# Mutating a minibinder against a plant glutaredoxin

The target was a glutaredoxin from a flowering plant: MAMNKAKELVSTNPVVVFSKTSCPFCVKVKQLLNQLGAKYTTVELDTEKDGGEIQSALHEWTGQRTVPNVFIGGNHIGGCDKTTGMHQEGKLVPLLADAGAVASASASA

The starting binder was a 91-residue helical design: SKYASEEEFRRLKRILDDVGIYPEDLKYIKDEENIDLYVNMAVKILRAGPITFREFERFLYMAALKMGLTDEYYRRIIERILEKLRRRLAQ

Co-folded model of the target and the binder:
């Protein structure tokens, strides 16, 4: 049932960050999304009753076992390196906008 | 030894995985801001007591070895992390 829960979260929310409260690079990804004014849903796997099952399902589904595990517009983005790299390439804000996670013209200077 | 054995590394990796710390993190610690984020979380984990400072030290060196991050640049990063950790844990 964890697979269905993960897929439902991803399909019903513009941005989902699967996270752990003690993970340093989860903090970094959240800081970036906050800086960009993005709306996102956080799932803290270390506090979820079925967090281990959800993480295993994400690994099976995406090939990624680590957090942060980021989805935008239902698409698997990856972890902190991928997310920040997409921002550095100017690709992250358009993805967020396409998913409806940012208001238009909210890119920072 | 400054490196974890294979058996010790597997045990430490499993414990640290549960709290969201991974060998792969070393590839992303490129500046002082990321070092400080990492140290702040590591202090919390070490104070909580699932592993000791020396176990964490051996984990970091073994993680670097397994990731092929053994040049002087990464050695200095690991030493910087451990220095900051030691200072924070001692007050």
């Amino acid at each position: 049932m964890a697979m269905n829960k993960a897929k439902e979260l991803v399909s019903t929310n513009p941005v989902v960050v699967f996270s752990k409260t003690s993970c340093p690079f989860c903090v970094k990804v959240k800081q970036l999304l906050n800086q960009l004014g993005a709306k996102y849903t956080t799932v803290e796997l270390d506090t979820e009753k079925d967090g281990g099952e959800i993480q295993s399902a994400l690994h099976e589904w995406t090939g990624q076992r680590t957090v942060p595990n980021v989805f935008i517009g239902g698409n698997h983005i990856g972890g902190c390196d991928k997310t920040t790299g997409m921002h550095q390439e100017g690709k992250l804000v358009p993805l967020l906008a396409d998913a409806g996670a940012v208001a238009s013209a909210s890119a920072s200077a | 030894s400054k490196y974890a054995s294979e058996e010790e590394f597997r045990r430490l990796k499993r414990i640290l995985d549960d709290v969201g710390i991974y060998p792969e993190d070393l590839k992303y610690i490129k500046d002082e801001e990321n070092i400080d984020l990492y140290v702040n979380m590591a202090v919390k984990i070490l104070r909580a007591g699932p592993i000791t400072f020396r176990e964490f030290e051996r984990f970091l060196y073994m993680a670097a070895l397994k990731m092929g991050l053994t040049d002087e640049y990464y050695r200095r990063i690991i030493e910087r992390i451990l220095e900051k950790l030691r200072r924070r844990l001692a007050q």

The site included target loop residues K20 to C23, the adjoining helix bearing P24, F25 and K28, a second loop from R65 to V67, and nearby Q55 and D81. All structures were predicted, and every verdict on binding was computed from them, not measured. Each design was built on, and compared with, the best one so far, called the template.

## Y22→M and D25→S

Together, Y22→M and D25→S were predicted to weaken binding greatly. In the starting binder, loop residue Y22 lay against target T66 and V67 and hydrogen-bonded to the V67 backbone, while D25, in helix 2, rested on target F25. Methionine lacks tyrosine's ring and hydroxyl, and serine is shorter than aspartate, so either could have loosened the fit. The variant could not be placed reliably, leaving the blame unassigned.

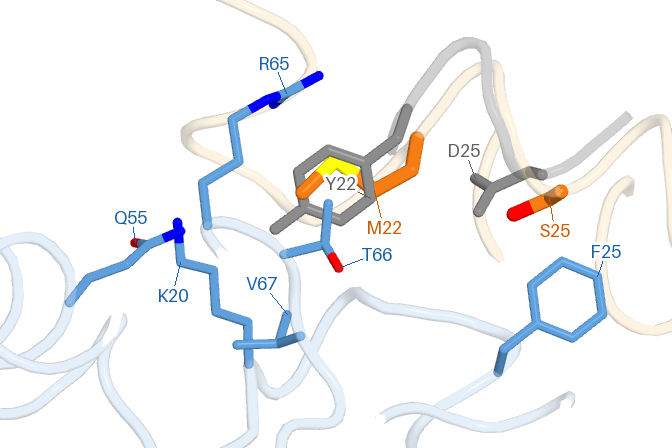
Y22→M and D25→S laid onto the template's pose near target F25, T66 and V67, with old side chains gray, new ones orange and target residues blue. In every panel, a dashed line is a polar contact in that particular model; the text follows the consensus of the predictions, so the two can differ.

## D18→P

D18→P, in helix 1, left the ranking essentially unchanged. The aspartate had only grazed target K20, and proline grazed K20, S22 and D46. Contacts shifted elsewhere, including a new salt bridge from binder E33 to target K28, without a net benefit. The starting design remained the template.

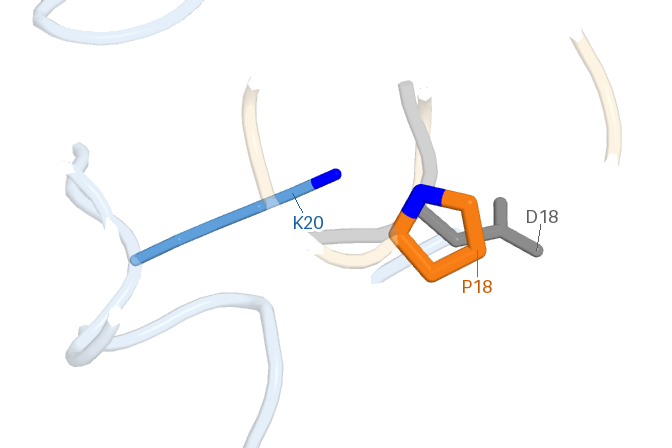
D18→P beside target K20.

## V19→Y

With V19→Y in helix 1, the design ranked far better. Valine had made a hydrogen bond with target S22 through the backbone. Tyrosine kept it, packed against S22 and added a backbone-to-backbone hydrogen bond with target C23. Binder I21 also settled against target P24, although binder E24 lost its salt bridge to target R65. The larger side chain probably seated this stretch of backbone more snugly along the target loop. This became the template.

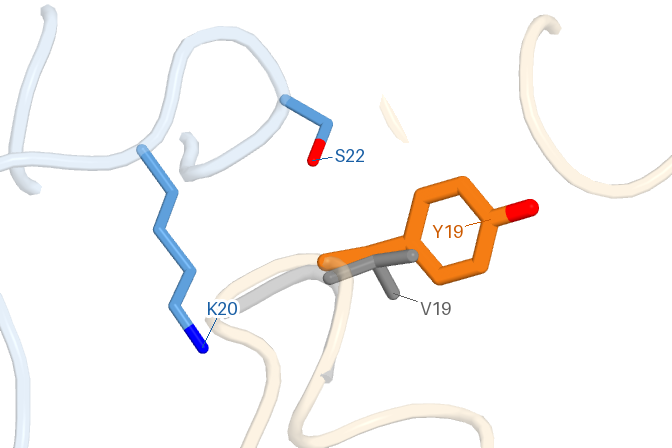
V19→Y with target K20 and S22.

## Y22→H

Y22→H produced a poorer predicted binder. Histidine retained the packing against target T66 and the hydrogen bond to the V67 backbone, but no longer packed against V67. Binder N34 also lost its packing on target K28. The hydrogen bond alone was apparently insufficient, with tyrosine's larger ring covering this loop better.

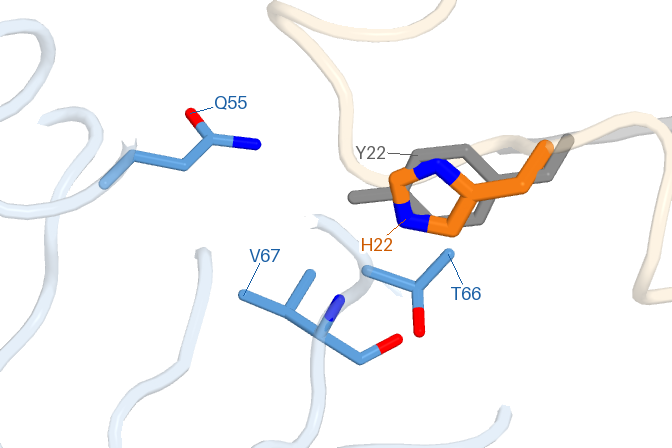
Y22→H with target Q55, T66 and V67.

## D17→Y and D25→A

Combining D17→Y with D25→A was predicted to destabilize the complex severely. In the template, D17 of helix 1 formed salt bridges with target K20 and R65, a backbone hydrogen bond with K20 and a hydrogen bond with Q55. Tyrosine removed the charge suited to that basic patch, while alanine offered target F25 less surface than D25 had. No dependable binding arrangement emerged, and the two effects could not be separated.

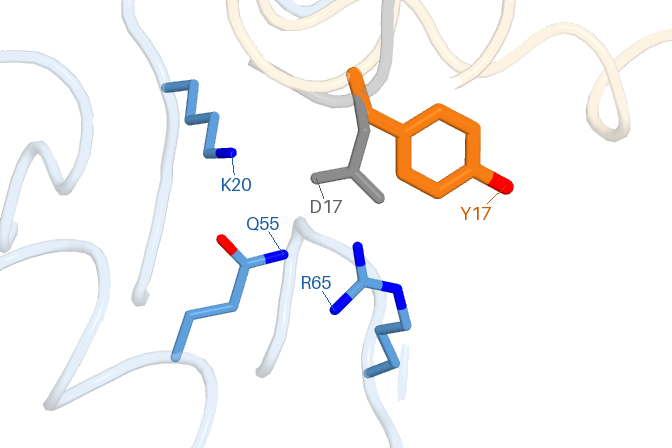
D17→Y laid onto the template's pose near target K20, Q55 and R65.

## D18→L

The D18→L design ranked level with the template and was not kept. Leucine, like aspartate, only brushed target K20 and D46. Since proline had also been tolerated, this side chain seemed to contribute little to the interface.

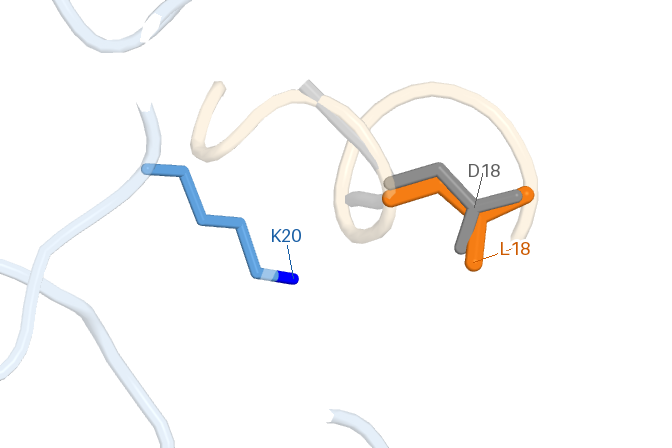
D18→L next to target K20.

## Y28→H

Y28→H, in helix 2, made no appreciable difference to predicted binding. Tyrosine had packed against target D81, whereas histidine touched both F25 and D81 and hydrogen-bonded to D81. An extra hydrogen bond can gain little when it replaces bonds to water, which may have applied here. The template kept Y28.

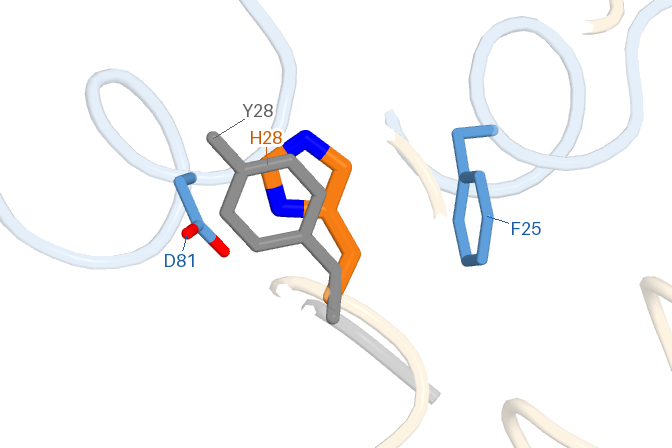
Y28→H with target F25 and D81.

## D25→L

D25→L underperformed badly in silico. Aspartate had packed against target F25, and the leucine variant gave no trustworthy pose. Leucine would ordinarily suit a phenylalanine neighbour, so that contact did not explain the result. The single mutation did show that position 25 was sensitive, and it may have contributed to the losses in both earlier pairs.

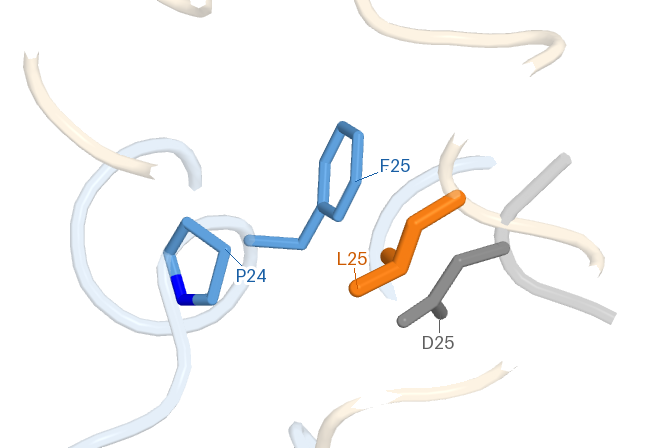
D25→L near target P24 and F25.

## N34→D

N34→D, in helix 3, was predicted to strengthen binding. Asparagine had packed against target F25 and K28 and hydrogen-bonded to K28. Aspartate stayed against K28 and formed a salt bridge with it. Adding a complementary charge with almost no change in shape plausibly outweighed the loss, in this model, of the F25 contact and of the bond from binder D17 to target Q55. The template now carried Y19 and D34.

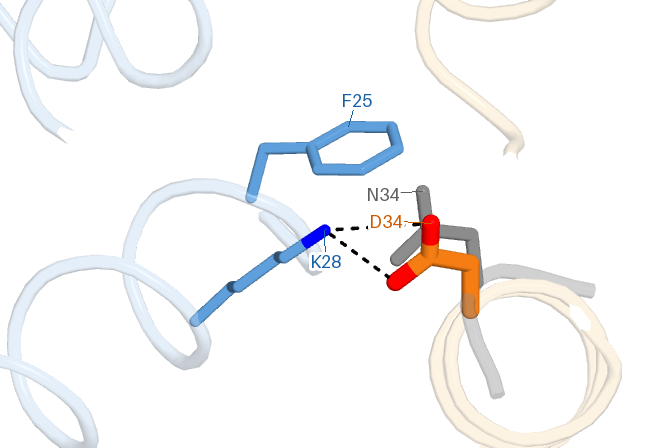
N34→D with target F25 and K28.

## Y73→R

The ranking hardly moved with Y73→R, and the mutation was dropped. This position, in helix 5, made no consistent contact with the target as either tyrosine or arginine, which fit the neutral outcome.

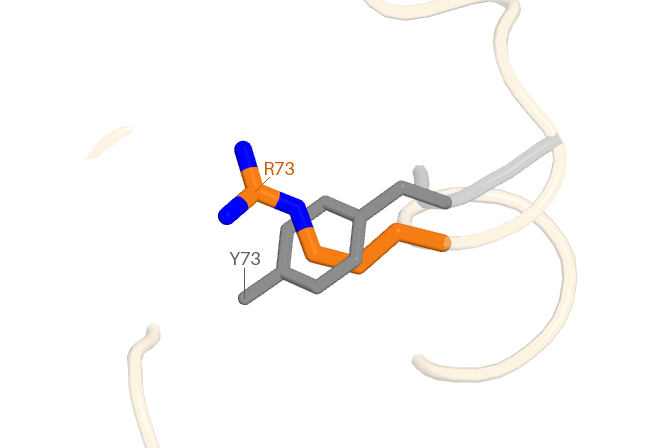
Y73→R, with no target residue close enough to draw.

## D17→R and Y19→W

The design carrying D17→R and Y19→W ranked far worse. R17 kept the backbone hydrogen bond with target K20 but lost the salt bridge to R65, bringing positive charge to an already basic patch. W19 preserved the contacts with target S22 but lost the backbone-to-backbone bond with C23. Either loss could have mattered, and a restored salt bridge between binder E24 and target R65 did not compensate.

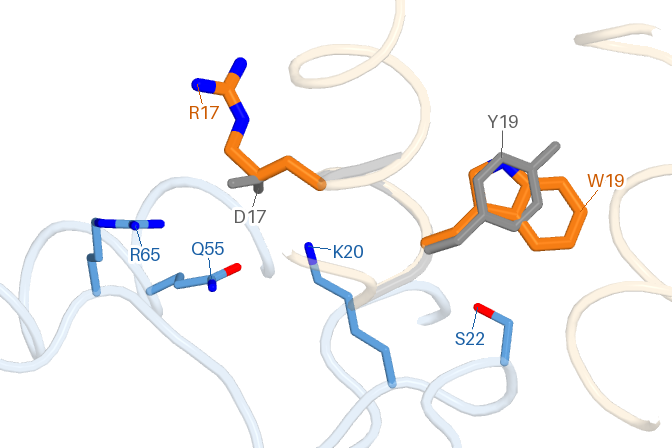
D17→R and Y19→W among target K20, S22, Q55 and R65.

## G20→S

G20→S was predicted to weaken binding sharply. This binder loop glycine had sat close to target K20, C23, P24 and V67 while scarcely touching them. Serine packed against C23, but its binder neighbours suffered: D17 lost its backbone hydrogen bond with K20, Y19 its backbone bond with C23, and Y22 its packing on V67. Even a small side chain seemed to wedge the loop away from the target.

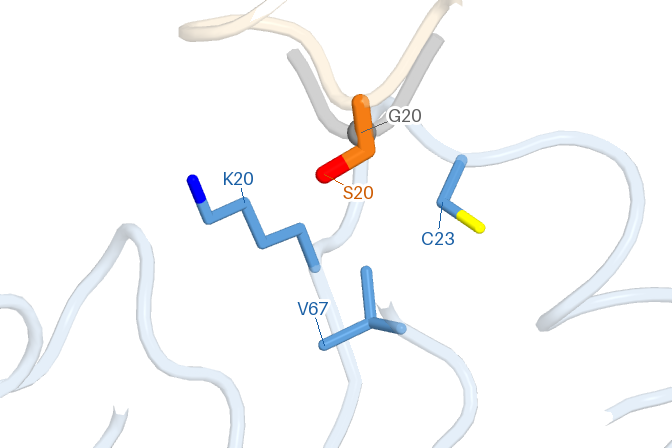
G20→S with target K20, C23 and V67.

## G20→V

G20→V gave a much poorer predicted binder. In place of glycine's light contacts, there was no reliable pose to inspect. A branched side chain was probably too bulky for the space, or disfavoured a backbone conformation that glycine adopts easily.

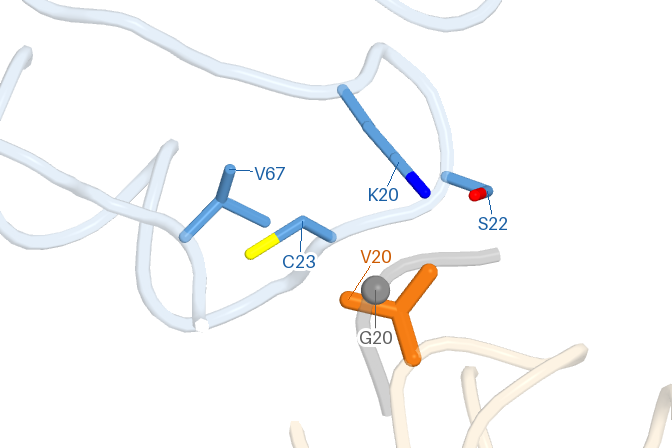
G20→V near target K20, S22, C23 and V67.

## K13→E and M41→G

The pair K13→E and M41→G outperformed the template in silico. Position 13, in helix 1, had no persistent target contact before or after, although K13 had been near target R65 in the starting model, so reversing its charge may have eased repulsion. In helix 3, M41 had packed against target S22 and P24, which glycine only skimmed. Binder D17 regained its hydrogen bond to target Q55. These contacts did not clearly explain the gain, and neither mutation was tested alone. Both entered the template.

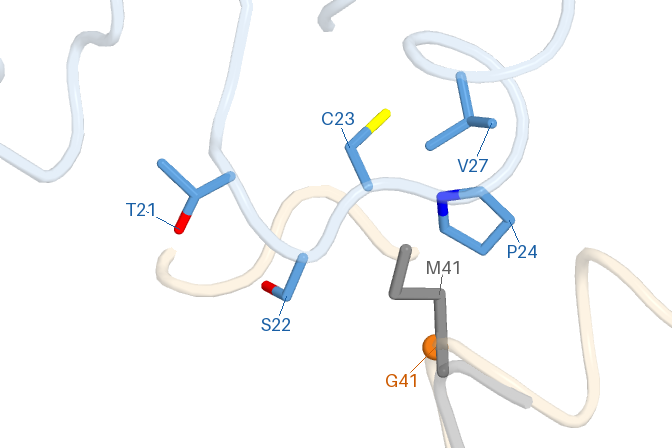
M41→G with target T21, S22, C23, P24 and V27.

## G20→V alongside E13 and G41

On the updated template, G20→V was predicted to destabilize the complex greatly. Valine pressed against target K20 and C23, which glycine had merely grazed. Binder D17 lost its backbone hydrogen bond and salt bridge with target K20, along with its bond to Q55. A new contact between binder Y28 and target C80 did not offset this apparent crowding.

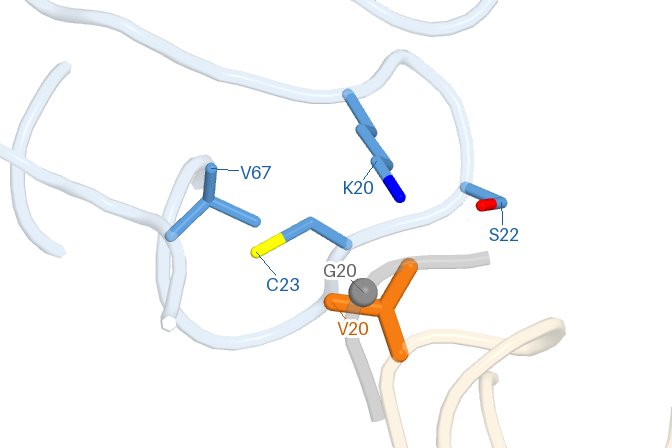
G20→V in the updated template, with target K20, S22, C23 and V67.

## G20→A

G20→A ranked worse, though by less than serine or valine had. Alanine turned glycine's glancing contacts with target K20 and C23 into packing. Binder D17 lost its K20 salt bridge and Q55 hydrogen bond, and Y19 lost its backbone bond with C23. One methyl group appeared sufficient to disturb the surrounding polar contacts, and glycine stayed.

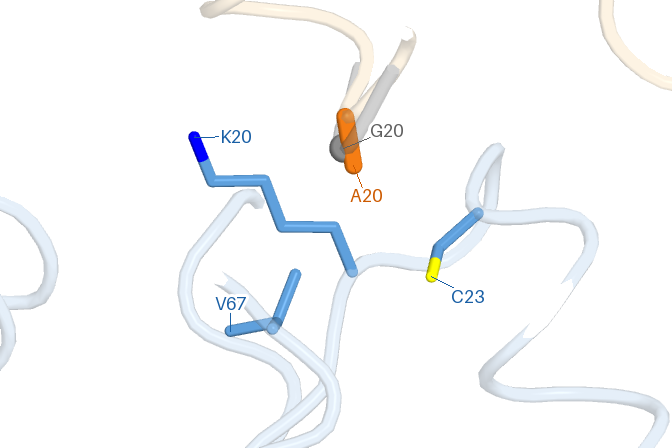
G20→A with target K20, C23 and V67.

## The resulting design and the target's preferences

The best design combined K13→E, V19→Y, N34→D and M41→G, and ranked far better than the start, with a confidently predicted interface: SKYASEEEFRRLERILDDYGIYPEDLKYIKDEEDIDLYVNGAVKILRAGPITFREFERFLYMAALKMGLTDEYYRRIIERILEKLRRRLAQ

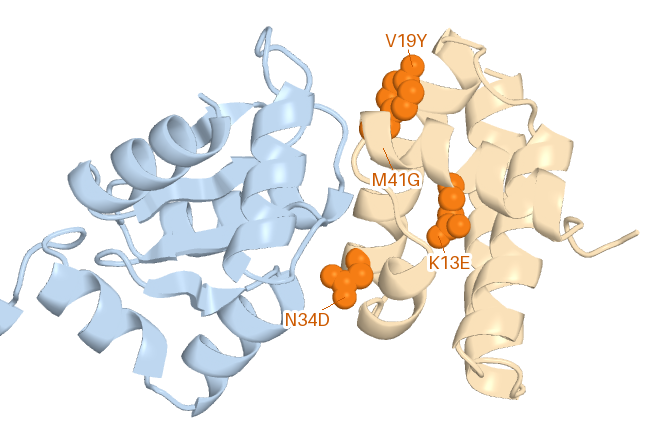
The final complex, with the target pale blue, the binder pale orange and side chains that differ from the start as orange spheres.

The predictions favoured a binder whose residues 17 to 22 fit closely against the two target loops. That meant aspartate at 17 facing target K20, R65 and Q55, tyrosine at 19 along S22 and C23, glycine at 20, and tyrosine at 22 over T66 and V67. On the target helix, they favoured keeping binder D25 against F25 and placing an aspartate at 34 opposite K28. In the final model, binder I21 and Y38 covered target P24, Y28 and I29 flanked F25, and L37 lay against V27 and K28.

E13 and G41 were favoured as a pair, while binder positions 18, 28 and 73 tolerated the substitutions tried. The predictions argued against adding a side chain at 20, shrinking the ring at 22 or putting leucine at 25. Removing the negative charge at 17 also looked unfavourable, although that evidence came only from paired mutations.